Designing a nanobody against a Bradyrhizobium AlpA family protein

The surface this nanobody covers is a patch of helices, loops and a little strand on an AlpA family phage regulatory protein from Bradyrhizobium. All structures and binding effects described here are computed, and none has been measured.

Target sequence: MLEMDDTRKGPRRMLRIEQVLELVPVGRTTLMRMIERKEFPSGHFISPNKRVWYEDEIELWQGSLPAESRRKKSAQRRAKAGQLR

Starting nanobody: QVQLVESGGGSAQPGGSLRLSCAVSGSDASIWIAGWFRQAPGKQRELVARIRAINGDTNYADSVKGRFTISRDNGWNTVYLQSNSLKPEDSAVYYCNVLAEDSSGNYLGGYWGQGTQVTVSS

Predicted complex (target, then binder):
């Protein structure tokens, strides 16, 4: 019981934006710009005015951040979406 | 309908290698961010390796750096985990997790594979 985490096998936990901002400490406006730039998952609307994220979506996104580098590891890789400049 | 198909697991001796594959199919889906997670009995699930489509940026857990390599095909439909110099501590169920997008760049959601067992004899 103590070694098993039920949150990994049961229903997927959903987070509201306030909870996401606690895990990803940026301003709300910054988060929205990251979504616009396709740098953060856009989430799911459970009603017209309620956007949520599954916790595992945030986990994958968050776990991919560089541990030591404040800069990107390769700036030229930004061109993968067919936009080279 | 996005589907993930994992393969490449199995048994290895210490020092051996395995190559895990995770293929995304259905509805013009492609990979935006992909990661390999693993969970051994009695332990919490951990992120092993991650790759981002937009810049190809990769990140690894300290326990696998230098031994494991995440990569992808040119179309971003398949990601791989080349697992070299395997240790008994690498024994776990490995899961592919993908944040997917369609051809127009719309986010489709996050998806998990069913898991594939990797067993390294001690």
């Amino acid at each position: 019981m103590l070694e098993m985490d039920d949150t990994r096998k049961g229903p997927r936990r959903m987070l509201r934006i306030e909870q996401v901002l606690e895990l990803v400490p940026v301003g709300r406006t910054t988060l929205m710009r990251m979504i616009e730039r396709k740098e953060f998952p856009s989430g799911h609307f459970i009603s017209p005015n309620k956007r949520v994220w599954y916790e595992d979506e945030i986990e994958l996104w968050q776990g991919s951040l560089p541990a030591e580098s404040r800069r990107k590891k390769s700036a030229q890789r930004r061109a993968k979406a067919g936009q080279l400049r | 309908q996005v589907q993930l198909v994992e393969s490449g697991g199995g048994s290895a001796q210490p020092g051996g290698s395995l190559r895990l594959s995770c293929a995304v199919s259905g509805s013009d889906a492609s990979i935006w961010i992909a990661g390999w997670f693993r969970q051994a009995p009695g332990k919490q699930r951990e992120l092993v390796a991650r790759i981002r489509a937009i810049n190809g940026d990769t990140n690894y857990a300290d326990s696998v750096k230098g031994r494991f390599t995440i990569s992808r095909d040119n179309g971003w439909n398949t990601v791989y985990l080349q697992s070299n110099s395997l240790k008994p501590e690498d024994s776990a169920v490995y899961y592919c997790n993908v944040l997917a997008e369609d051809s127009s760049g719309n986010y489709l959601g996050g998806y998990w594979g069913q898991g594939t067992q990797v067993t390294v004899s001690s």

Residues are numbered sequentially along each chain, not by an antibody scheme. Every edit is to the binder, and each design is built on the running best and compared with it.

1. The starting binder has no reliable pose, so its CDR2 residue Asn55 has no assignable contacts. What does N55G do? Predicted binding is improved, and this becomes the running best. Gly55 makes no consistent contact with the target, so any benefit is presumably indirect, perhaps through the backbone shapes that glycine allows.

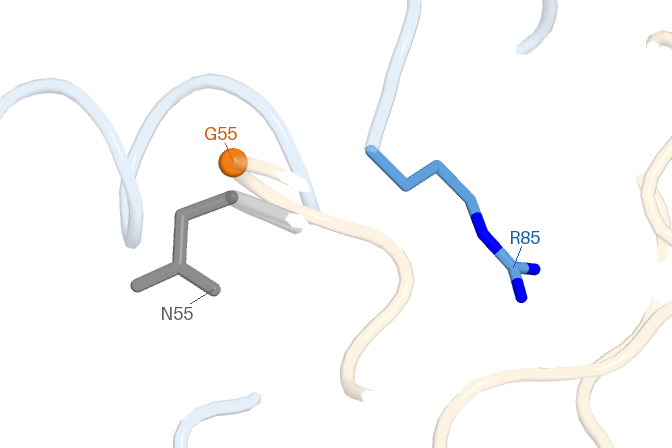
N55G near target Arg85, with the old binder overlaid on the new pose; close-ups show the old side chain in gray, the new in orange and target residues in blue. Dashes in these pictures mark polar contacts in a single prediction; the discussion ignores those that don't recur across predictions.

2. Binder Tyr107 in CDR3 rests against target Pro41 and Glu57 and hydrogen-bonds to the latter. How does Y107F fare? Predicted affinity falls, and the edit is dropped. The model can no longer place the binder confidently, suggesting that the tyrosine hydroxyl helps hold this particular design in position.

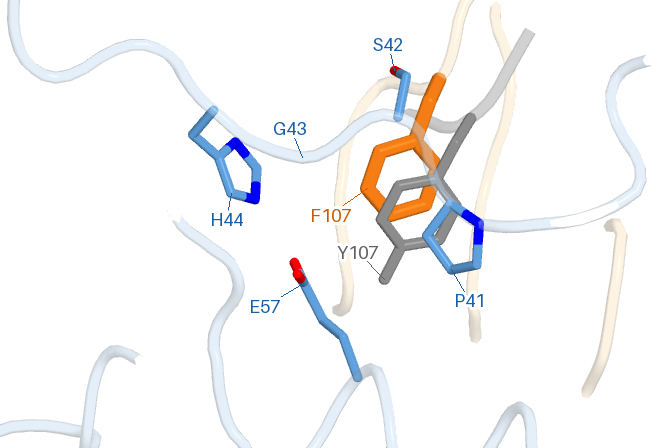
Y107F beside target Pro41, His44 and Glu57.

3. Binder Gly35 in CDR1 grazes target Leu60, while Leu99 in CDR3 lies against target Glu57, Leu60 and Trp61. What follows from G35W with L99Y? The pair is computed to be unfavorable and is discarded. No dependable pose remains; either larger ring could crowd the area around Leu60.

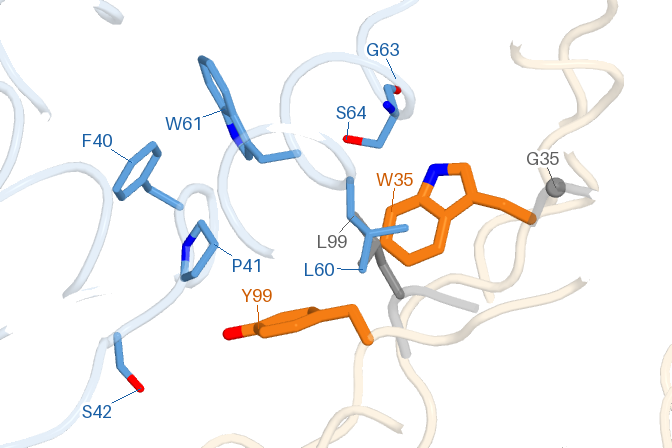
G35W and L99Y near target Pro41, Leu60 and Trp61.

4. Binder Ser30 in CDR1 has no regular target partner, and Asp57 in CDR2 forms a salt bridge with target Arg70. What about S30R with D57H? Predicted binding is improved, and both edits are kept. The pose shifts, binder His57 settles against target Pro66, and Arg30 finds no lasting contact. The ring packing may make up for the salt bridge, though neither edit is tested alone.

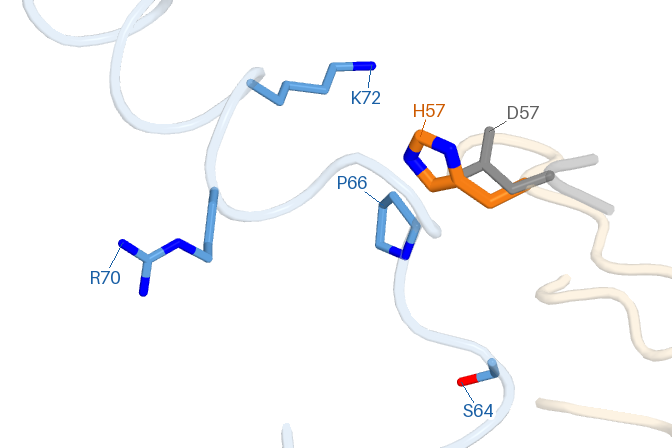
D57H among target Ser64, Pro66, Arg70 and Lys72.

5. Binder Leu99 now contacts target Glu57 and Leu60, and Asn106 in CDR3 brushes target Lys38. What is the effect of L99I with N106D? Predicted affinity falls sharply, so neither is retained. The pose becomes uncertain. Isoleucine branches closer to the backbone and may fit poorly, but the aspartate's share is unknown.

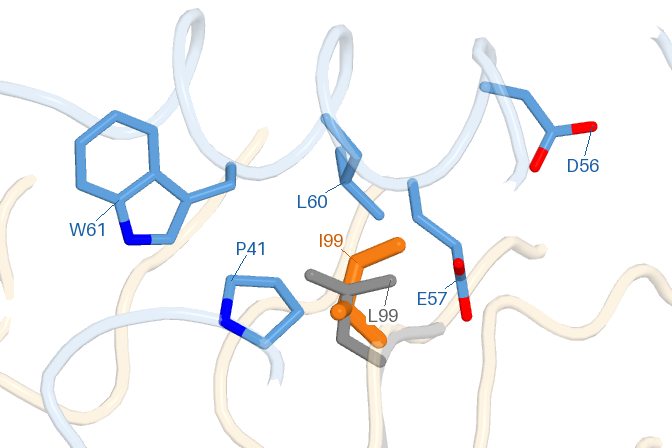
L99I near target Glu57, Leu60 and Trp61, overlaid on the earlier pose.

6. Binder Leu99 has the same partners, and Ser104 in CDR3 makes a backbone hydrogen bond to target Lys38. How does L99Y with S104T compare? The combination is predicted to be severely damaging and is set aside. No convincing pose emerges. Both designs with Tyr99 lose their pose, hinting that the ring is too large, although each carries a second edit.

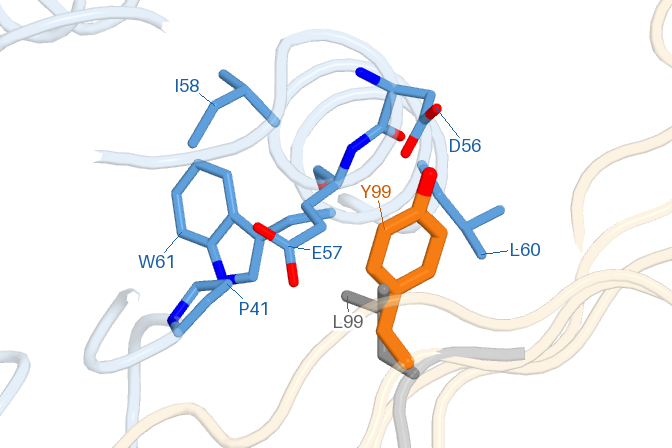
L99Y near target Glu57, Leu60 and Trp61, overlaid on the earlier pose.

7. Binder Arg52 in CDR2 hydrogen-bonds to target Ser64, and Tyr107 still meets target Pro41 and Glu57, hydrogen bond included. What happens with R52S and Y107F together? They are predicted to boost binding and enter the running best. Ser52 only skims Ser64, Phe107 keeps both packing partners, and binder His57 leaves target Pro66. The contacts do not explain the gain, but the contrast with design 2 suggests that the hydroxyl's value depends on the rest of the binder.

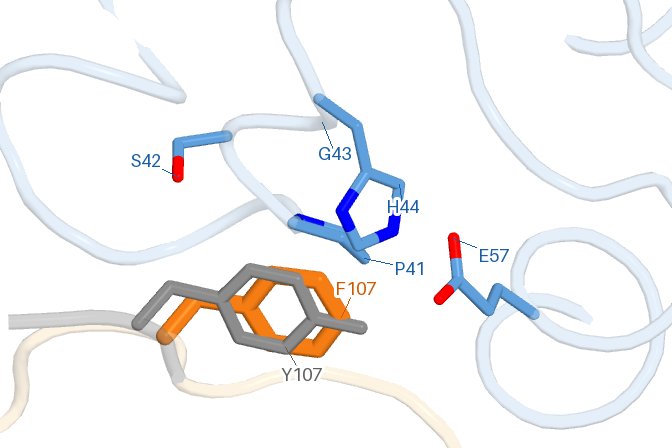
Y107F beside target Pro41, His44 and Glu57.

8. Binder Leu99 sits against target Glu57, Leu60 and Trp61. What does L99I do alone? Predicted binding is reduced, and leucine stays. Isoleucine touches the same three residues, but the pose shifts, bringing binder His57 onto target Pro66 and Phe107 onto target His44. Since the loss comes despite added contacts, side-chain shape probably matters here.

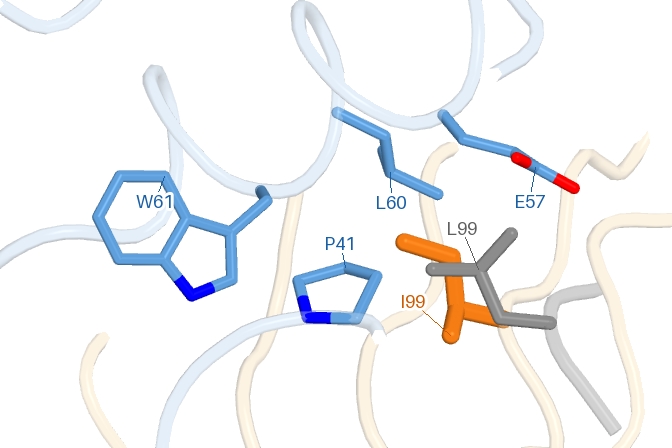
L99I among target Pro41, Glu57, Leu60 and Trp61.

9. Binder Trp32 in CDR1 spans target Glu39, Phe40, Pro41 and Trp61. How does W32L fare? It is computed to be highly unfavorable and is not kept. The binder has no clear placement, probably because leucine cannot cover the surface that the broad indole ring does.

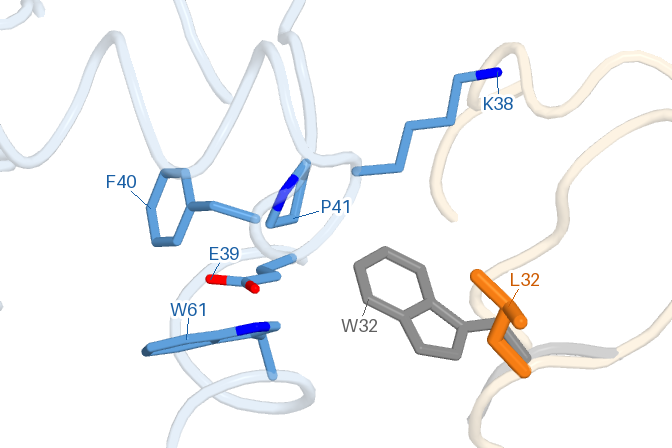
W32L near target Glu39, Phe40, Pro41 and Trp61, overlaid on the earlier pose.

10. Binder Ser52 makes only glancing contact with target Ser64. What comes of S52K? Predicted binding is essentially unchanged, and the running best keeps serine. Lysine lies more fully against Ser64, but that contact appears to add little.

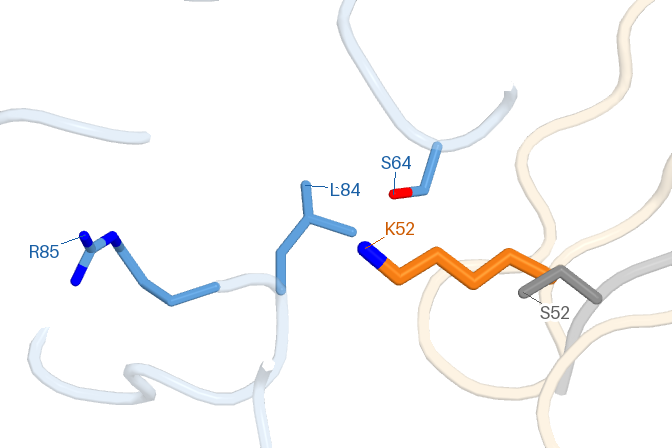
S52K near target Ser64, Leu84 and Arg85.

11. Binder Gly109 in CDR3 lightly touches target His44 and Glu57. What does G109V do? Predicted affinity falls steeply, and glycine is retained. The pose is no longer trustworthy. A branched side chain may disturb either the loop's shape or its close approach to the target.

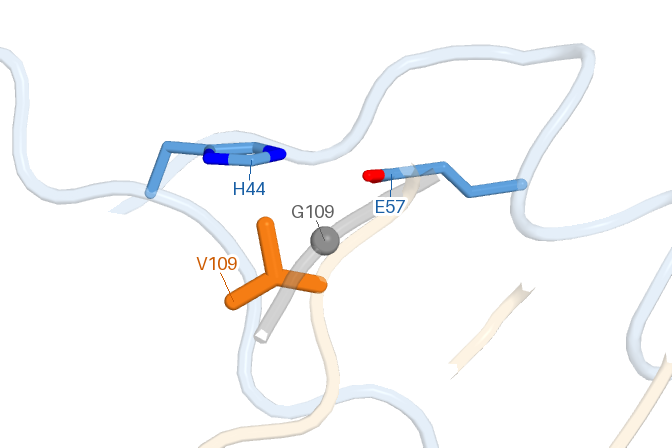
G109V beside target His44 and Glu57.

12. Binder Trp32 still covers target Glu39, Phe40, Pro41 and Trp61. What about W32V? This edit is predicted to diminish binding greatly and is dropped. As with leucine, no firm pose is found, which suggests that a smaller hydrophobic group cannot stand in for the ring.

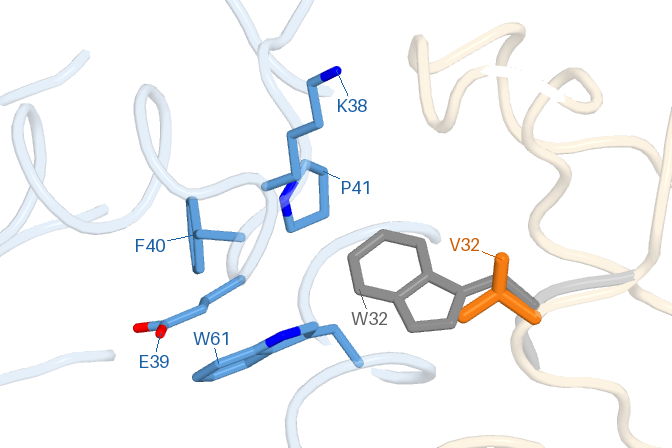
W32V near target Glu39, Phe40, Pro41 and Trp61, overlaid on the earlier pose.

13. Binder Gly55 has no stable target contact, while the backbone of Gly110 in CDR3 hydrogen-bonds to target Arg12 and Glu57. What results from G55N with G110S? Predicted binding is greatly reduced, and both glycines stay. The pose is unresolved. Serine may strain the bonded backbone, but undoing the edit from design 1 could also be responsible.

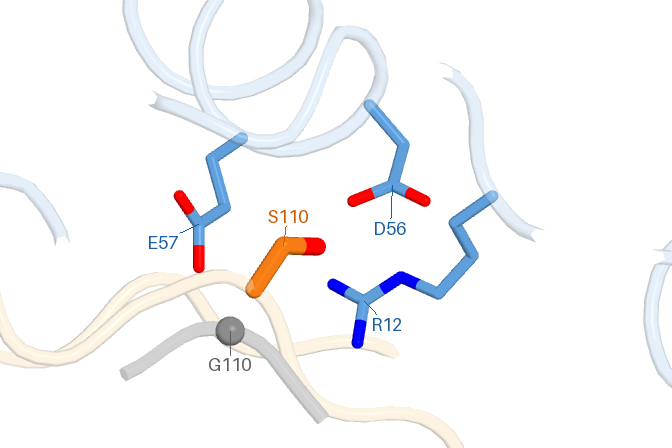
G110S near target Arg12, Asp56 and Glu57, overlaid on the earlier pose.

14. Binder Arg50 in CDR2 lies along target Leu60, Gly63 and Ser64 and hydrogen-bonds to the Gly63 backbone; Asn97 in CDR3 contacts Leu60. How does R50T with N97L compare? Predicted affinity rises sharply, giving a new running best. Thr50 preserves arginine's contacts, and Leu97 meets target Asp56 as well as Leu60. Binder Phe37 moves from Leu60 to target Glu59, which also gains a salt bridge with binder Arg45. Binder His57 regains target Pro66, while Trp32 and Leu99 leave target Trp61. Compact, less polar groups plausibly suit Leu60, though the credit cannot be divided.

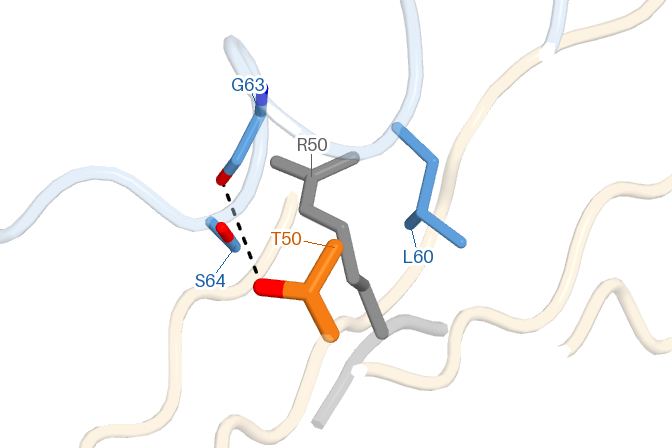
R50T beside target Leu60, Gly63 and Ser64.

15. Binder Leu99 rests on target Glu57 and Leu60, and Gly109 grazes target His44 and Glu57. What follows from L99D with G109V? The pair is predicted to be very damaging and is discarded. Asp99 puts a negative charge near Glu57, and Val109 meets target Tyr54. Binder Arg45 and Glu101 gain contacts, while Thr50, Gly105 and Phe107 each lose one. Repulsion probably contributes, but G109V was already unfavorable alone.

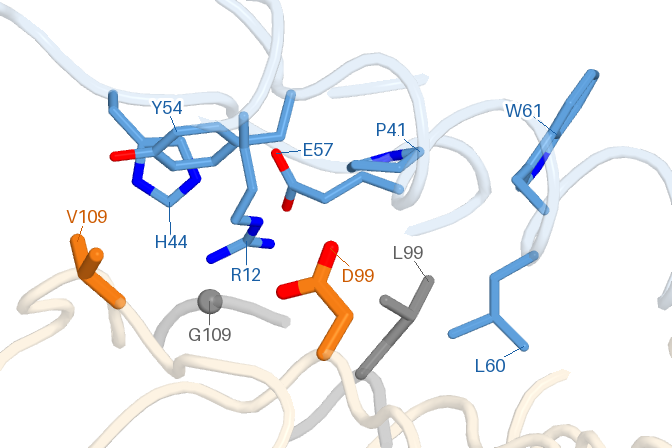
L99D and G109V near target His44, Tyr54, Glu57 and Leu60.

16. Binder Leu97 contacts target Asp56 and Leu60, and the Gly110 backbone bonds to target Arg12 and Glu57. What is the effect of L97F with G110L? Predicted binding is much reduced, so neither is adopted. The model finds no secure pose, and either added bulk could be the cause.

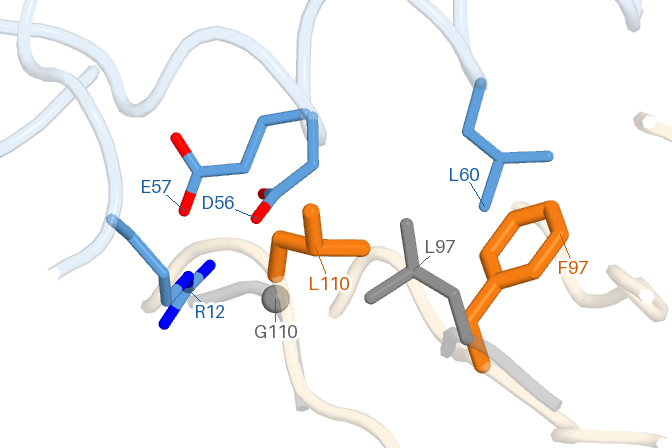
L97F and G110L near target Arg12, Asp56, Glu57 and Leu60, overlaid on the earlier pose.

17. Binder Asn59 in CDR2 hydrogen-bonds to the backbone of target Gly63 and Leu65, and Leu108 in CDR3 brushes target His44. How does N59D with L108W fare? It is computed to be strongly unfavorable and is dropped. Asp59 scarcely reaches Gly63, while Trp108 lies against His44. Binder Trp32, Leu47 and Leu99 gain packing, but Thr50 loses target Ser64, and Phe107 and Gly110 lose contacts with target Glu57. Aspartate cannot donate asparagine's hydrogen bonds, a plausible cause, though the tryptophan may contribute.

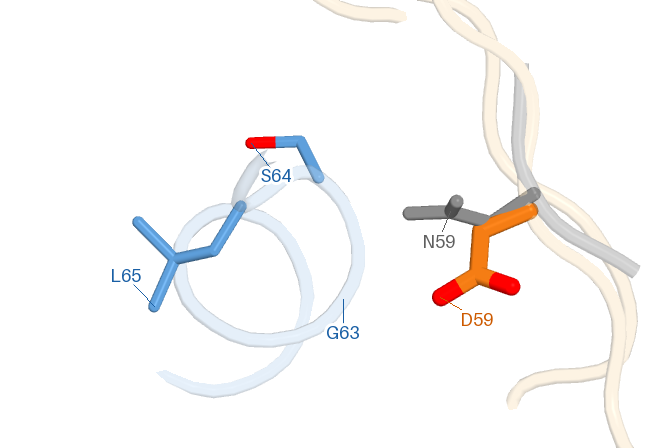
N59D beside target Gly63, Ser64 and Leu65.

18. Binder Asn106 hydrogen-bonds to target Lys38, and Phe107 sits against target Pro41 and Glu57. What happens with N106D and F107Y? The pair is predicted to be tolerated, with no clear gain, and the running best stands. Asp106 forms a salt bridge with Lys38 and Tyr107 hydrogen-bonds to Glu57, while binder Ile33 leaves target Trp61. The cost of removing water from these polar groups may offset their bonds.

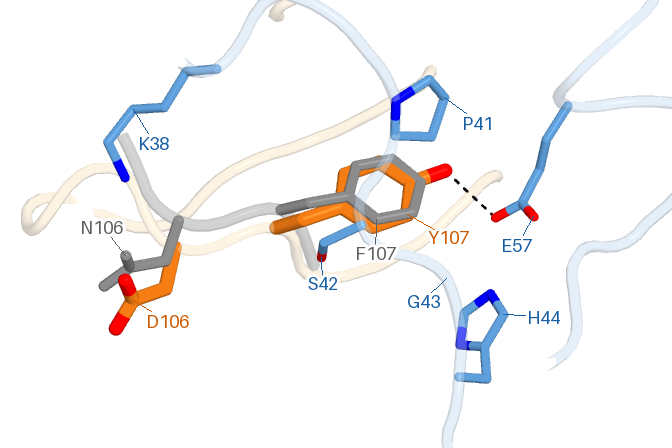
N106D and F107Y near target Lys38, Pro41 and Glu57.

The overall best is design 14, which carries S30R, R50T, R52S, N55G, D57H, N97L and Y107F. Its interface is confidently modelled, and its predicted binding is greatly improved over the start.

Final nanobody: QVQLVESGGGSAQPGGSLRLSCAVSGSDARIWIAGWFRQAPGKQRELVATISAIGGHTNYADSVKGRFTISRDNGWNTVYLQSNSLKPEDSAVYYCLVLAEDSSGNFLGGYWGQGTQVTVSS

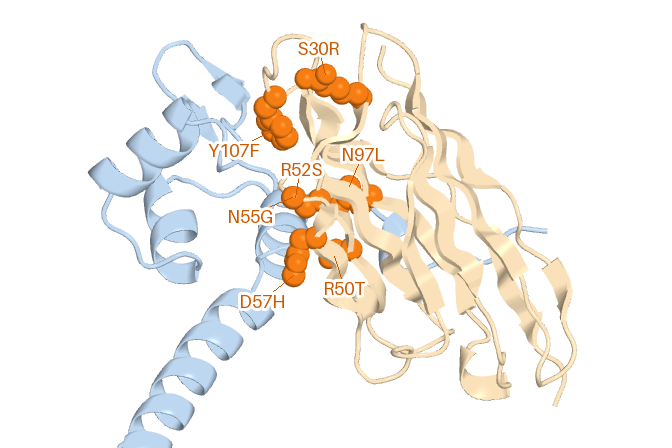
The whole final complex, with the target pale blue, the binder pale orange and side chains that differ from the start as orange spheres.

The predictions favor compact, uncharged side chains around target Leu60, supplied by binder Ile33, Thr50, Leu97 and Leu99. Leucine is preferred to isoleucine at 99. Target Glu39, Phe40 and Pro41 suit the broad ring of binder Trp32, and Pro41 also takes an aromatic at binder 107, either phenylalanine or tyrosine depending on context.

Polar contacts surround this core. Binder Thr50 and Asn59 bond to the target backbone at Gly63, Asn59 also reaches Leu65, and binder Gly105 and Asn106 engage target Lys38. The backbone of binder Gly110 meets target Arg12 and Glu57. In the framework, binder Arg45 and Phe37 face target Glu59, Trp112 meets target Arg12 and Asp56, and Gln39, Tyr95 and Gln114 contact target Thr7 or Arg8, though none of these framework positions is varied.

The predictions argue against replacing binder Trp32 with a smaller aliphatic residue or Gly109 with valine, and they favor glycine at 55. With less certainty, because the edits come in pairs, they also discourage a side chain at binder 110, rings at 35, 97 or 99, and acidic residues at 59 or 99.